User: The target is a type IV restriction endonuclease Mrr domain-containing protein from Rhodobacterales: MKNVFLARRIVRLIEGAKINVTTEAASHSAIAALLAAQGMDVRSEVRLSAKSRVDLMVETIAIEVKTGHRRADILRQIKRYSEIDEVSEVILATAIAFPKSIKELGGKKLHIASLSRGWL

The starting design is a 78-residue minibinder: STDELWFIYFEYSDENGKVSGKKKFKKALREFVEEHIPGQMSSLEKFLAKFSDDDDGSISQAEIEAFREELAEYLKSQ

The two are predicted to dock like this:
């Protein structure tokens, strides 16, 4: 698998799907199933440090699902993940309007995947 | 890094760019730029002057991004 394109493929899969956003747990489960159906090795609730647990990981890509948190709190959490050596890129899957112009945090690429687009 | 502008902006603004605590917002930006990018204080004051009007206190994400890119470009030139 070409890791250089893996994060972009994950984003396209998430944005193209009708993801249940009634709870973050429903979104986590739906995304994990979607990616596993594509043959990806999806890990859930991955502890990366004493203070950081990531919702989902595929290889070194951390995937965080947020549906109702303050944007500042979301960004702060994403930055903590991006500062961990085991994380190469971060995907934020969110129903909240979040600027796609934020392309990098902590020296790592950040990708924004819209959870609302699949419902259009 | 200039990512701190996003933390400050999101802390004081809602999803529509409406700023609560505009005085605290400006103070936070001044402290950040003075400590980390002091050569850009005049640019910051020019940016902040845009938001001294009292209509609704909105600062768009595009405006923050443009200023952040200006600071990042300045740092690359140093």
């Amino acid at each position: 698998m070409k890791n250089v394109f893996l994060a972009r493929r994950i984003v396209r899969l998430i944005e193209g799907a009708k993801i249940n956003v009634t709870t973050e747990a429903a979104s986590h489960s739906a995304i994990a199933a979607l990616l596993a159906a594509q043959g990806m090795d999806v890990r859930s609730e991955v502890r990366l440090s004493a203070k950081s647990r990531v919702d989902l990981m595929v290889e070194t890509i951390a995937i965080e699902v947020k549906t109702g948190h303050r944007r500042a709190d979301i960004l702060r959490q994403i930055k903590r993940y991006s500062e961990i050596d085991e994380v190469s890129e971060v995907i934020l899957a969110t129903a909240i309007a979040f600027p796609k112009s934020i392309k990098e945090l902590g020296g790592k690429k950040l990708h924004i995947a819209s959870l609302s687009r699949g419902w259009l | 890094s200039t990512d701190e502008l996003w933390f400050i902006y999101f802390e004081y603004s809602d999803e529509n760019g409406k700023v609560s605590g505009k005085k605290k917002f400006k103070k936070a930006l001044r402290e950040f730029v003075e400590e980390h990018i002091p050569g850009q204080m005049s640019s910051l004051e020019k940016f902040l002057a845009k938001f001294s009007d009292d209509d609704d206190g909105s600062i768009s994400q595009a405006e923050i991004e443009a200023f952040r890119e200006e600071l990042a470009e300045y740092l690359k030139s140093q």

Which site are we looking at?

Model: Target Arg70, the helical stretch from Arg71 to Lys79, and loop residues between Phe98 and Gly106. All structures and outcomes here are computed, and none is measured. The starting design has no reliable pose on the target.

User: Is the predicted effect of binder Gln61 to Lys on affinity positive, negative or null?

Model: Negative, by prediction. Neither version of this helix 4 residue yields a trustworthy pose, so there are no contacts to interpret. The starting design remains the parent.

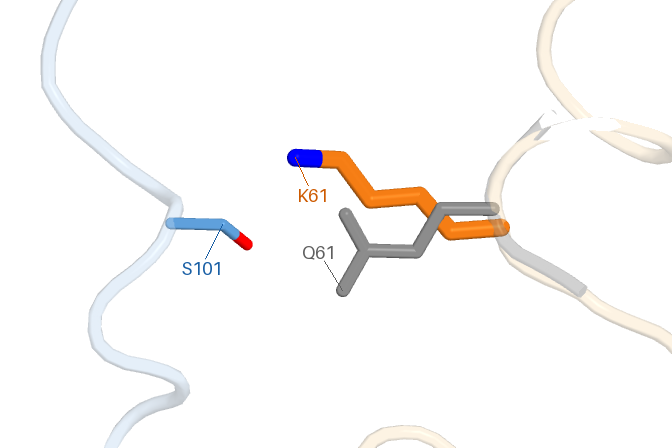
Gln61 to Lys near target Ser101, with the old binder laid onto the new pose, the old side chain gray, the new one orange and target residues blue. These views use one predicted model apiece and draw its polar contacts as dashes; the discussion ignores those that don't recur across predictions.

User: Categorise Phe7 to Ile: is it expected to enhance affinity, reduce it or be neutral?

Model: Strongly affinity-enhancing, as modelled. With Phe the binder has no settled placement, whereas Ile7, in helix 1, packs against target Leu75, Arg76 and Leu105. A compact, branched hydrophobic side chain probably fits among the leucines and the arginine's aliphatic stem better than a broad ring. This candidate becomes the parent.

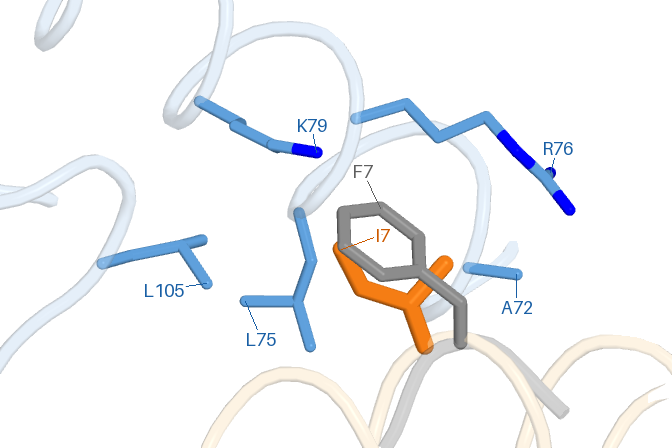
Phe7 to Ile, with target Ala72, Leu75, Arg76, Lys79 and Leu105.

User: Is Ser13 to Ile a predicted gain or loss for binding?

Model: Seemingly a loss. Neither Ser nor Ile at this binder loop position keeps hold of the target, so the contacts offer no explanation. Ser13 stays.

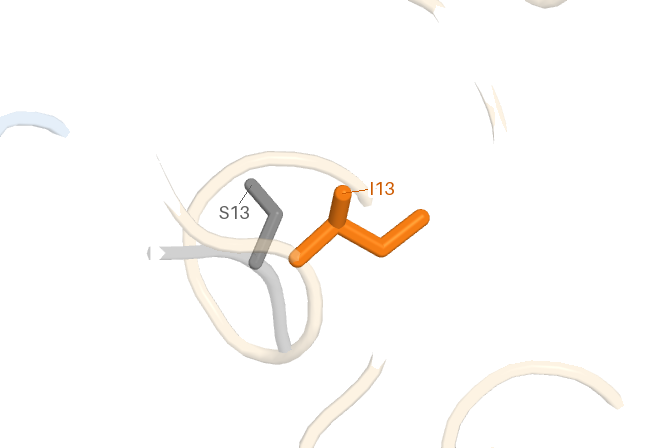
Ser13 to Ile, with no target residue close enough to draw.

User: Does Glu11 to Gln, together with Ser13 to Ile, favour or disfavour predicted binding?

Model: The pair disfavours it in the model. Binder Glu11, in helix 1, forms salt bridges with target Arg70 and Arg76, though it lies near the like-charged Asp73. Gln keeps the backbone hydrogen bond to Arg70 and hydrogen-bonds to Arg76, but gives up both bridges. Ile13 still makes no lasting contact, and binder Asp3 gains packing on target Glu104. The bridges may matter, but Ser13 to Ile is unfavourable alone, so Gln11's share is unclear. Neither edit is kept.

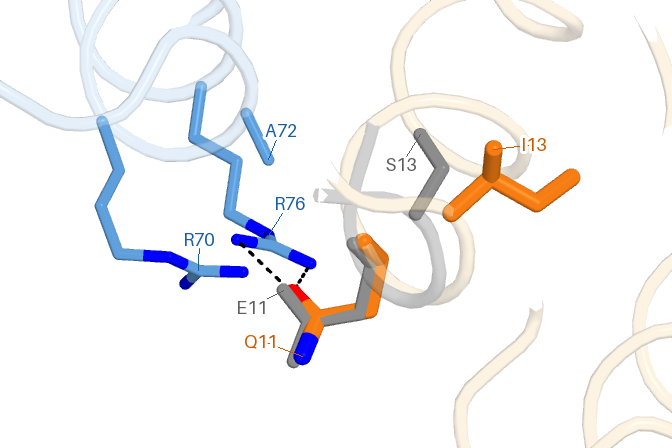
Glu11 to Gln and Ser13 to Ile, with target Arg70, Ala72 and Arg76.

User: Assess whether Arg68 to His damages modelled binding.

Model: It does; predicted binding suffers. Binder Arg68, in helix 4, only grazes target Ser101, and the shorter His makes no steady contact. So faint a touch is a thin explanation. Arg68 stays.

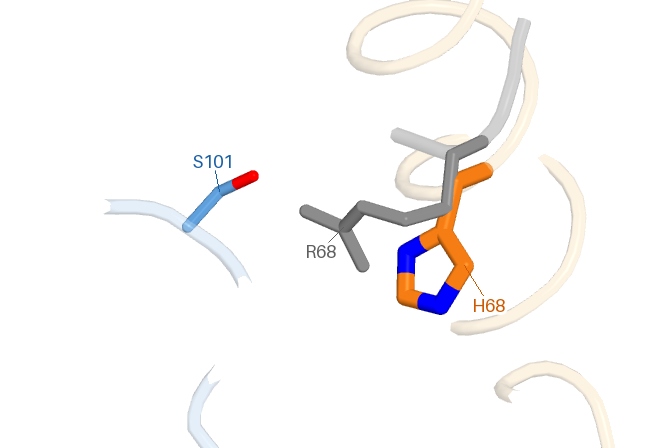
Arg68 to His, with target Ser101.

User: Is the expected effect of Ser52 to Asp plus Ser58 to Pro positive, negative or null?

Model: Positive for predicted affinity. Both are binder loop positions with no lasting target contact before or after. Proline can stiffen a loop and aspartate can stabilise a turn, but that is conjecture, and neither edit can be credited separately. Both join Ile7 in the parent.

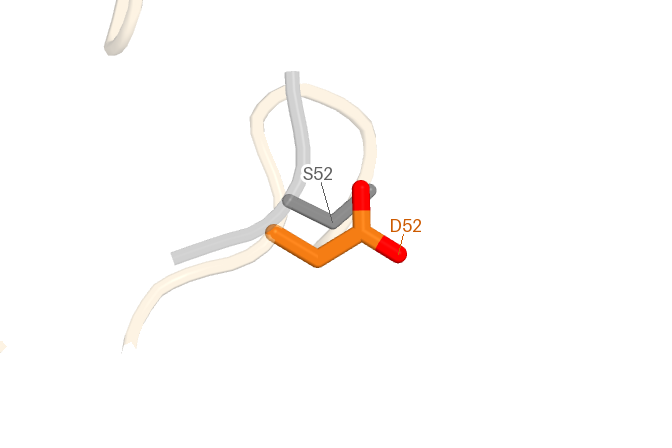
Ser52 to Asp, with no target residue close enough to draw.

User: How would you categorise Phe10 to Tyr with Glu65 to Lys?

Model: Strongly affinity-reducing, by prediction. In binder helix 1, Tyr10 retains Phe's packing on target Arg71, Ala72, Leu75 and Pro99, and adds a backbone hydrogen bond to Arg70. In helix 4, Glu65 hydrogen-bonds to target Ser101, which Lys merely brushes. Binder Ser1 also loses its hydrogen bond to the target Glu104 backbone. The contacts cast suspicion on Lys65, but this candidate cannot separate the edits. The parent stands.

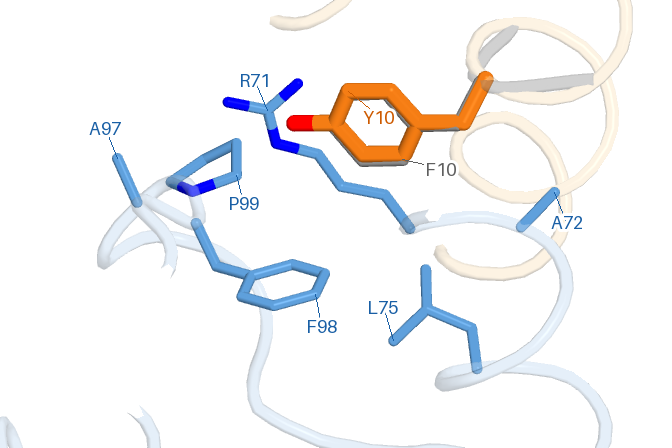
Phe10 to Tyr, with target Arg71, Ala72, Leu75, Phe98 and Pro99.

User: Is Glu15 to Asp a gain or a loss in the model?

Model: Seemingly neither; predicted binding is a wash. Glu15, in a binder loop, hardly reaches target Arg71, while Asp forms a salt bridge with it. An ion pair at the edge may earn little because water competes for both charges. The parent keeps Glu15.

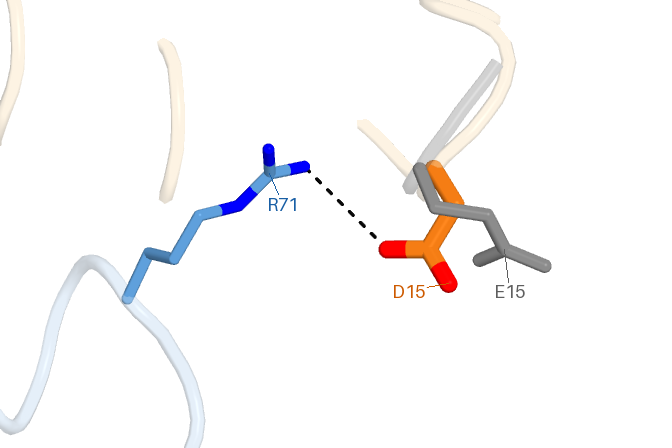
Glu15 to Asp, with target Arg71.

User: Does Phe10 to Gln favour or disfavour modelled binding?

Model: It heavily disfavours it, by prediction. Phe10 rests against target Arg71, Ala72, Leu75 and Pro99, and with Gln the binder no longer has a dependable pose. A polar amide is probably a poor substitute for the ring on this largely nonpolar patch. Phe10 stays.

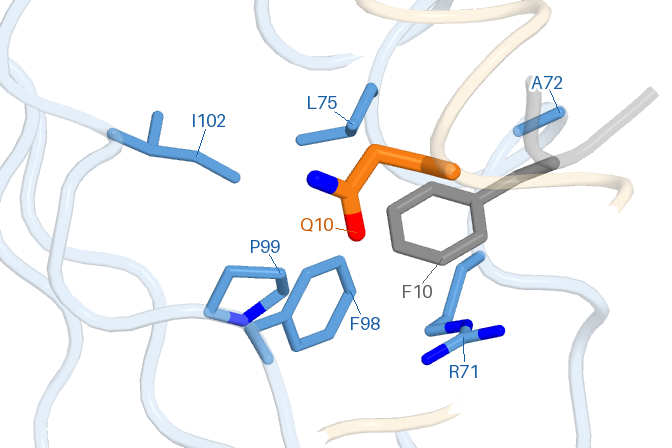
Phe10 to Gln, with target Arg71, Ala72, Leu75, Phe98, Pro99 and Ile102.

User: Assess whether Phe10 to Tyr alone damages predicted binding.

Model: It doesn't; modelled binding is about level. Tyr preserves the ring's packing, also reaches target Phe98 and makes a backbone hydrogen bond to target Arg70, without a net benefit. The patch appears to accept either ring, which points to Lys65, alone or in combination, as the trouble in the earlier pair. The parent is unchanged.

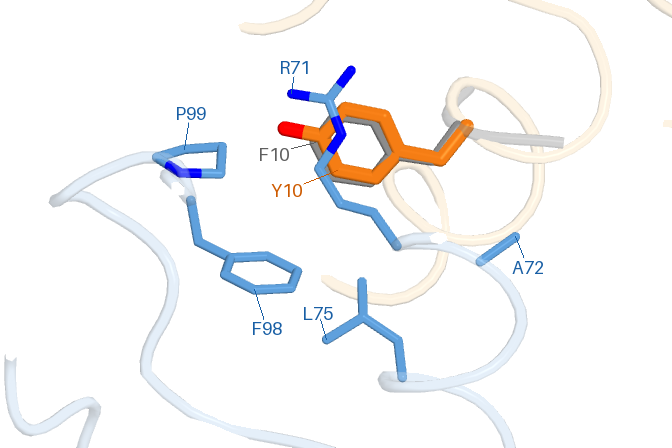
Phe10 to Tyr, with target Arg71, Ala72, Leu75, Phe98 and Pro99.

User: Is the computed effect of Glu65 to Met positive, negative or null?

Model: Strongly negative for predicted affinity. Met packs on target Ser101 but loses Glu's hydrogen bond. Binder Asp3 shifts from target Ile102 and the Lys103 backbone to Leu105 and the Gly106 backbone, and binder Ser1 lets go of the target Glu104 backbone. Since Lys65 also lacks the Ser101 bond, a good acceptor here plausibly helps align the binder. Glu65 stays.

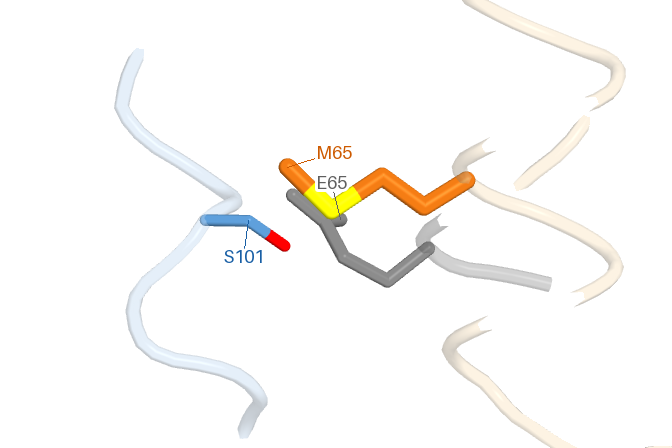
Glu65 to Met, with target Ser101.

User: Categorise Ile7 to Pro for expected affinity.

Model: Affinity-reducing, as modelled. Ile7 packs on target Leu75 and Arg76 in this parent, while Pro contacts Leu75 and Leu105. Binder Glu11 loses its salt bridge to target Arg70, along with its closeness to Asp73, and Ser1 loses its bond to the target Glu104 backbone. Binder Glu4 gains a hydrogen bond to the target Gly106 backbone. Proline lacks the amide hydrogen a helix uses, so it may distort helix 1. Ile7 stays.

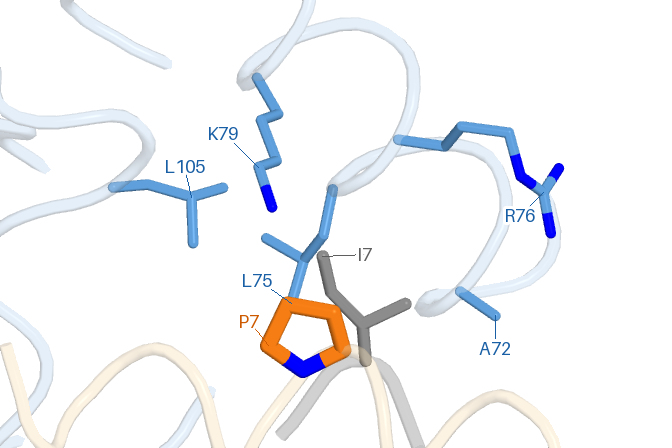
Ile7 to Pro, with target Ala72, Leu75, Arg76, Lys79 and Leu105.

User: Is Glu4 to Ile a predicted gain or loss?

Model: Seemingly a loss. Glu4, in binder helix 1, both packs against target Lys79 and forms a salt bridge with it; Ile retains only the packing. Binder Ser1 loses its bond to the target Glu104 backbone, and Asp3 its packing on target Ile102. The charge pair likely helps secure this end of the helix. Glu4 stays.

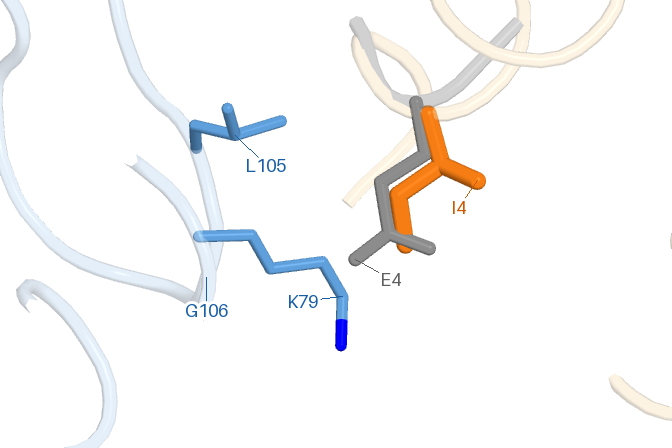
Glu4 to Ile, with target Lys79, Leu105 and Gly106.

User: Does Asp14 to Pro favour or disfavour computed binding?

Model: It disfavours it, by prediction. Asp14, in a binder loop, skims target Arg71, whereas Pro has no steady contact, and binder Ser1's bond to the target Glu104 backbone disappears. Losing a negative charge near the arginine or constraining the loop could contribute, but the contacts don't settle it. Asp14 stays.

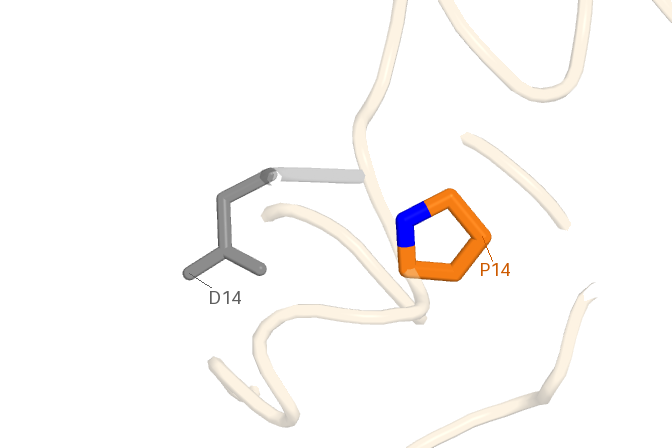
Asp14 to Pro, with the old binder laid onto the new pose and no target residue close enough to draw.

User: Assess whether Glu4 to Gln damages expected binding.

Model: It does; predicted binding suffers badly. Gln resembles Glu in shape but is uncharged, and scarcely meets target Lys79. Binder Ser1 loses the target Glu104 backbone, and Asp3 loses both target Ile102 and the Lys103 backbone. Ile4 at least preserves packing on Lys79, which may be why it costs less. Both results argue for the charge, and Glu4 stays.

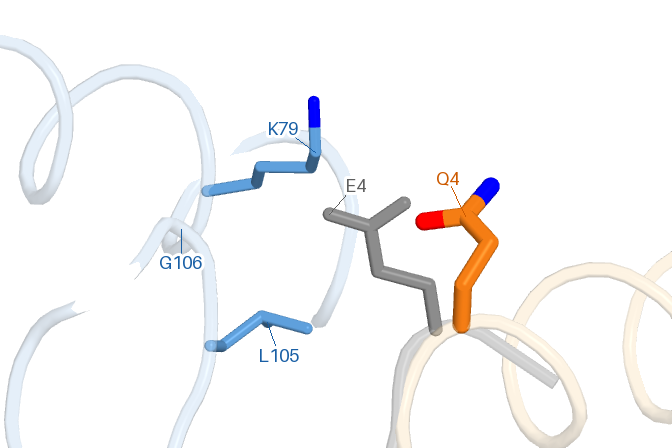
Glu4 to Gln, with target Lys79, Leu105 and Gly106.

User: Is the modelled effect of Phe10 to Met positive, negative or null?

Model: Negative, by prediction. Met holds on to target Arg71, Ala72 and Pro99 and picks up Phe98, but loses Leu75. Binder Ser1 and Asp3 also lose their respective contacts with the target Glu104 backbone and Ile102. A flexible hydrophobic chain seems to serve better than Gln, yet fill the patch less well than either aromatic ring. Phe10 stays.

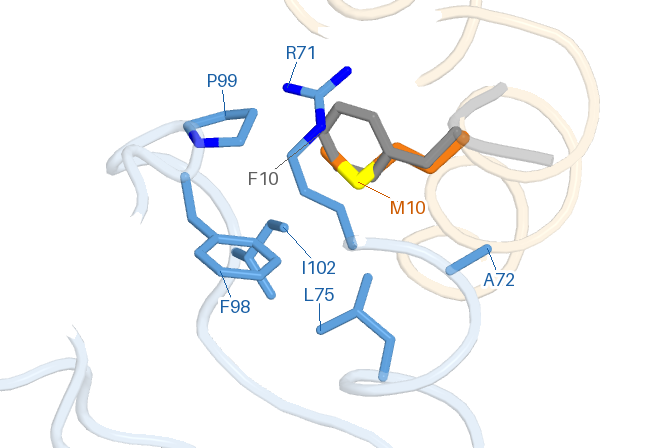
Phe10 to Met, with target Arg71, Ala72, Leu75, Phe98, Pro99 and Ile102.

User: Categorise Asp3 to Asn for expected affinity.

Model: Affinity-enhancing, as modelled. Asp3, early in binder helix 1, packs on target Ile102 and hydrogen-bonds to the backbone of Lys103 and Glu104. Asn gives up the Lys103 bond, keeps the other contacts and adds a bond to the Glu104 side chain. Binder Ser1 switches from that residue's backbone to its side chain too. A neutral amide that can donate hydrogen bonds probably suits an acidic neighbour better than another carboxylate. This candidate becomes the parent.

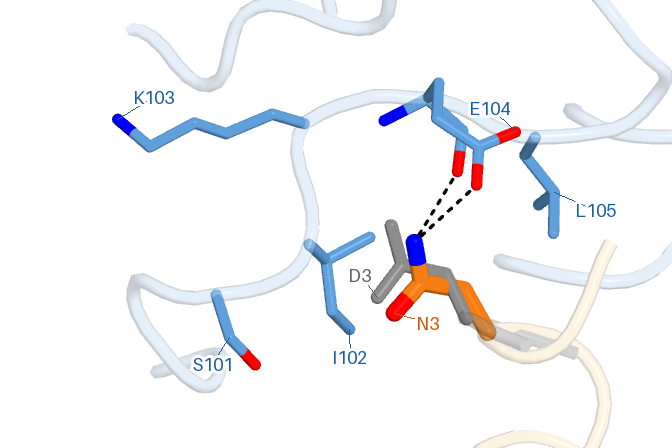
Asp3 to Asn, with target Ser101, Ile102, Lys103, Glu104 and Leu105.

User: Is Phe10 to Tyr with Arg68 to Leu a predicted gain or loss?

Model: Seemingly a large loss. Tyr10 again keeps the ring's packing and adds target Phe98 and a backbone bond to Arg70. Leu68 loses Arg's light touch on target Ser101. Binder Asn3 and Glu4 stop packing on target Ile102 and Lys79, respectively. Tyr alone is neutral in the previous parent and His68 is unfavourable, so Leu68 is the likelier cause, though it is not isolated. Neither edit is kept.

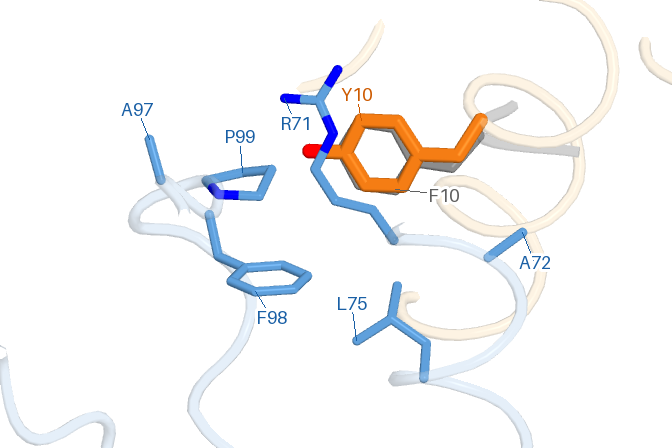
Phe10 to Tyr, with target Arg71, Ala72, Leu75, Phe98 and Pro99.

User: Does Gly21 to Met favour or disfavour modelled binding?

Model: It disfavours it, by prediction. Neither residue makes a lasting target contact from this binder loop, so the interface doesn't account for the result. The loop may need glycine's backbone freedom. Gly21 stays.

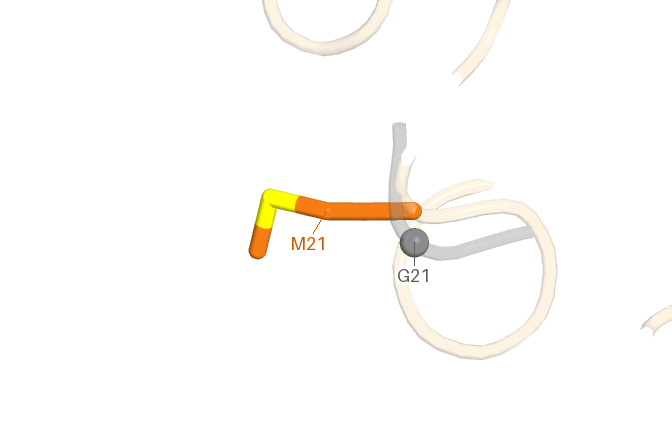
Gly21 to Met, with no target residue close enough to draw.

User: Which design comes out best overall?

Model: The one carrying Phe7 to Ile, Ser52 to Asp, Ser58 to Pro and Asp3 to Asn. It has a confidently modelled interface and is predicted to bind far better than the start.

Its sequence is: STNELWIIYFEYSDENGKVSGKKKFKKALREFVEEHIPGQMSSLEKFLAKFDDDDDGPISQAEIEAFREELAEYLKSQ

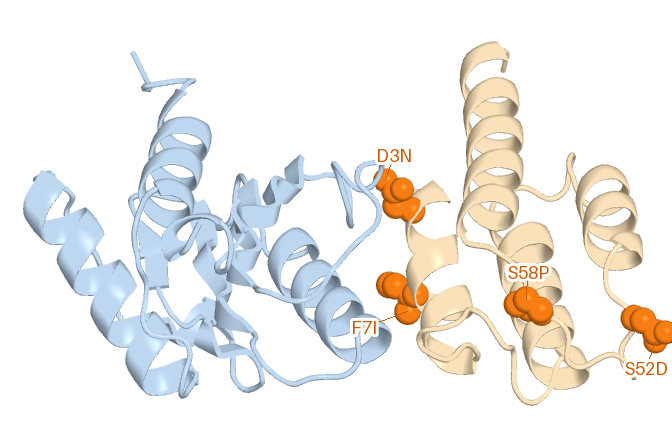
The whole final complex, with the target pale blue, the binder pale orange and side chains that differ from the start as orange spheres.

User: What does this target want from a binder?

Model: The predictions favour one helix with a hydrophobic centre and polar ends. Binder position 7 suits a compact, branched Ile against target Leu75 and Arg76. Position 10 suits an aromatic ring, Phe or Tyr, against target Arg71, Ala72, Leu75 and Pro99. Binder Trp6 extends the packing to target Pro99 and Ile102, though no candidate tests it.

Around that centre, they favour an acid at binder position 4 for target Lys79, and a neutral amide at position 3 for target Glu104, which binder Ser1 also contacts. Binder Glu11 pairs with target Arg70 and Arg76, although its own contribution is not isolated. From helix 4, Glu65 supplies a hydrogen bond to target Ser101, and Arg68 appears worth keeping.

The predictions weigh against Phe or Pro at binder position 7, nonaromatic residues at 10, removing the charge at 4 and sacrificing the hydrogen bond at 65. They also advise care with binder loops, where Ile13, Pro14 and Met21 each lower predicted binding despite making no steady contact with the target.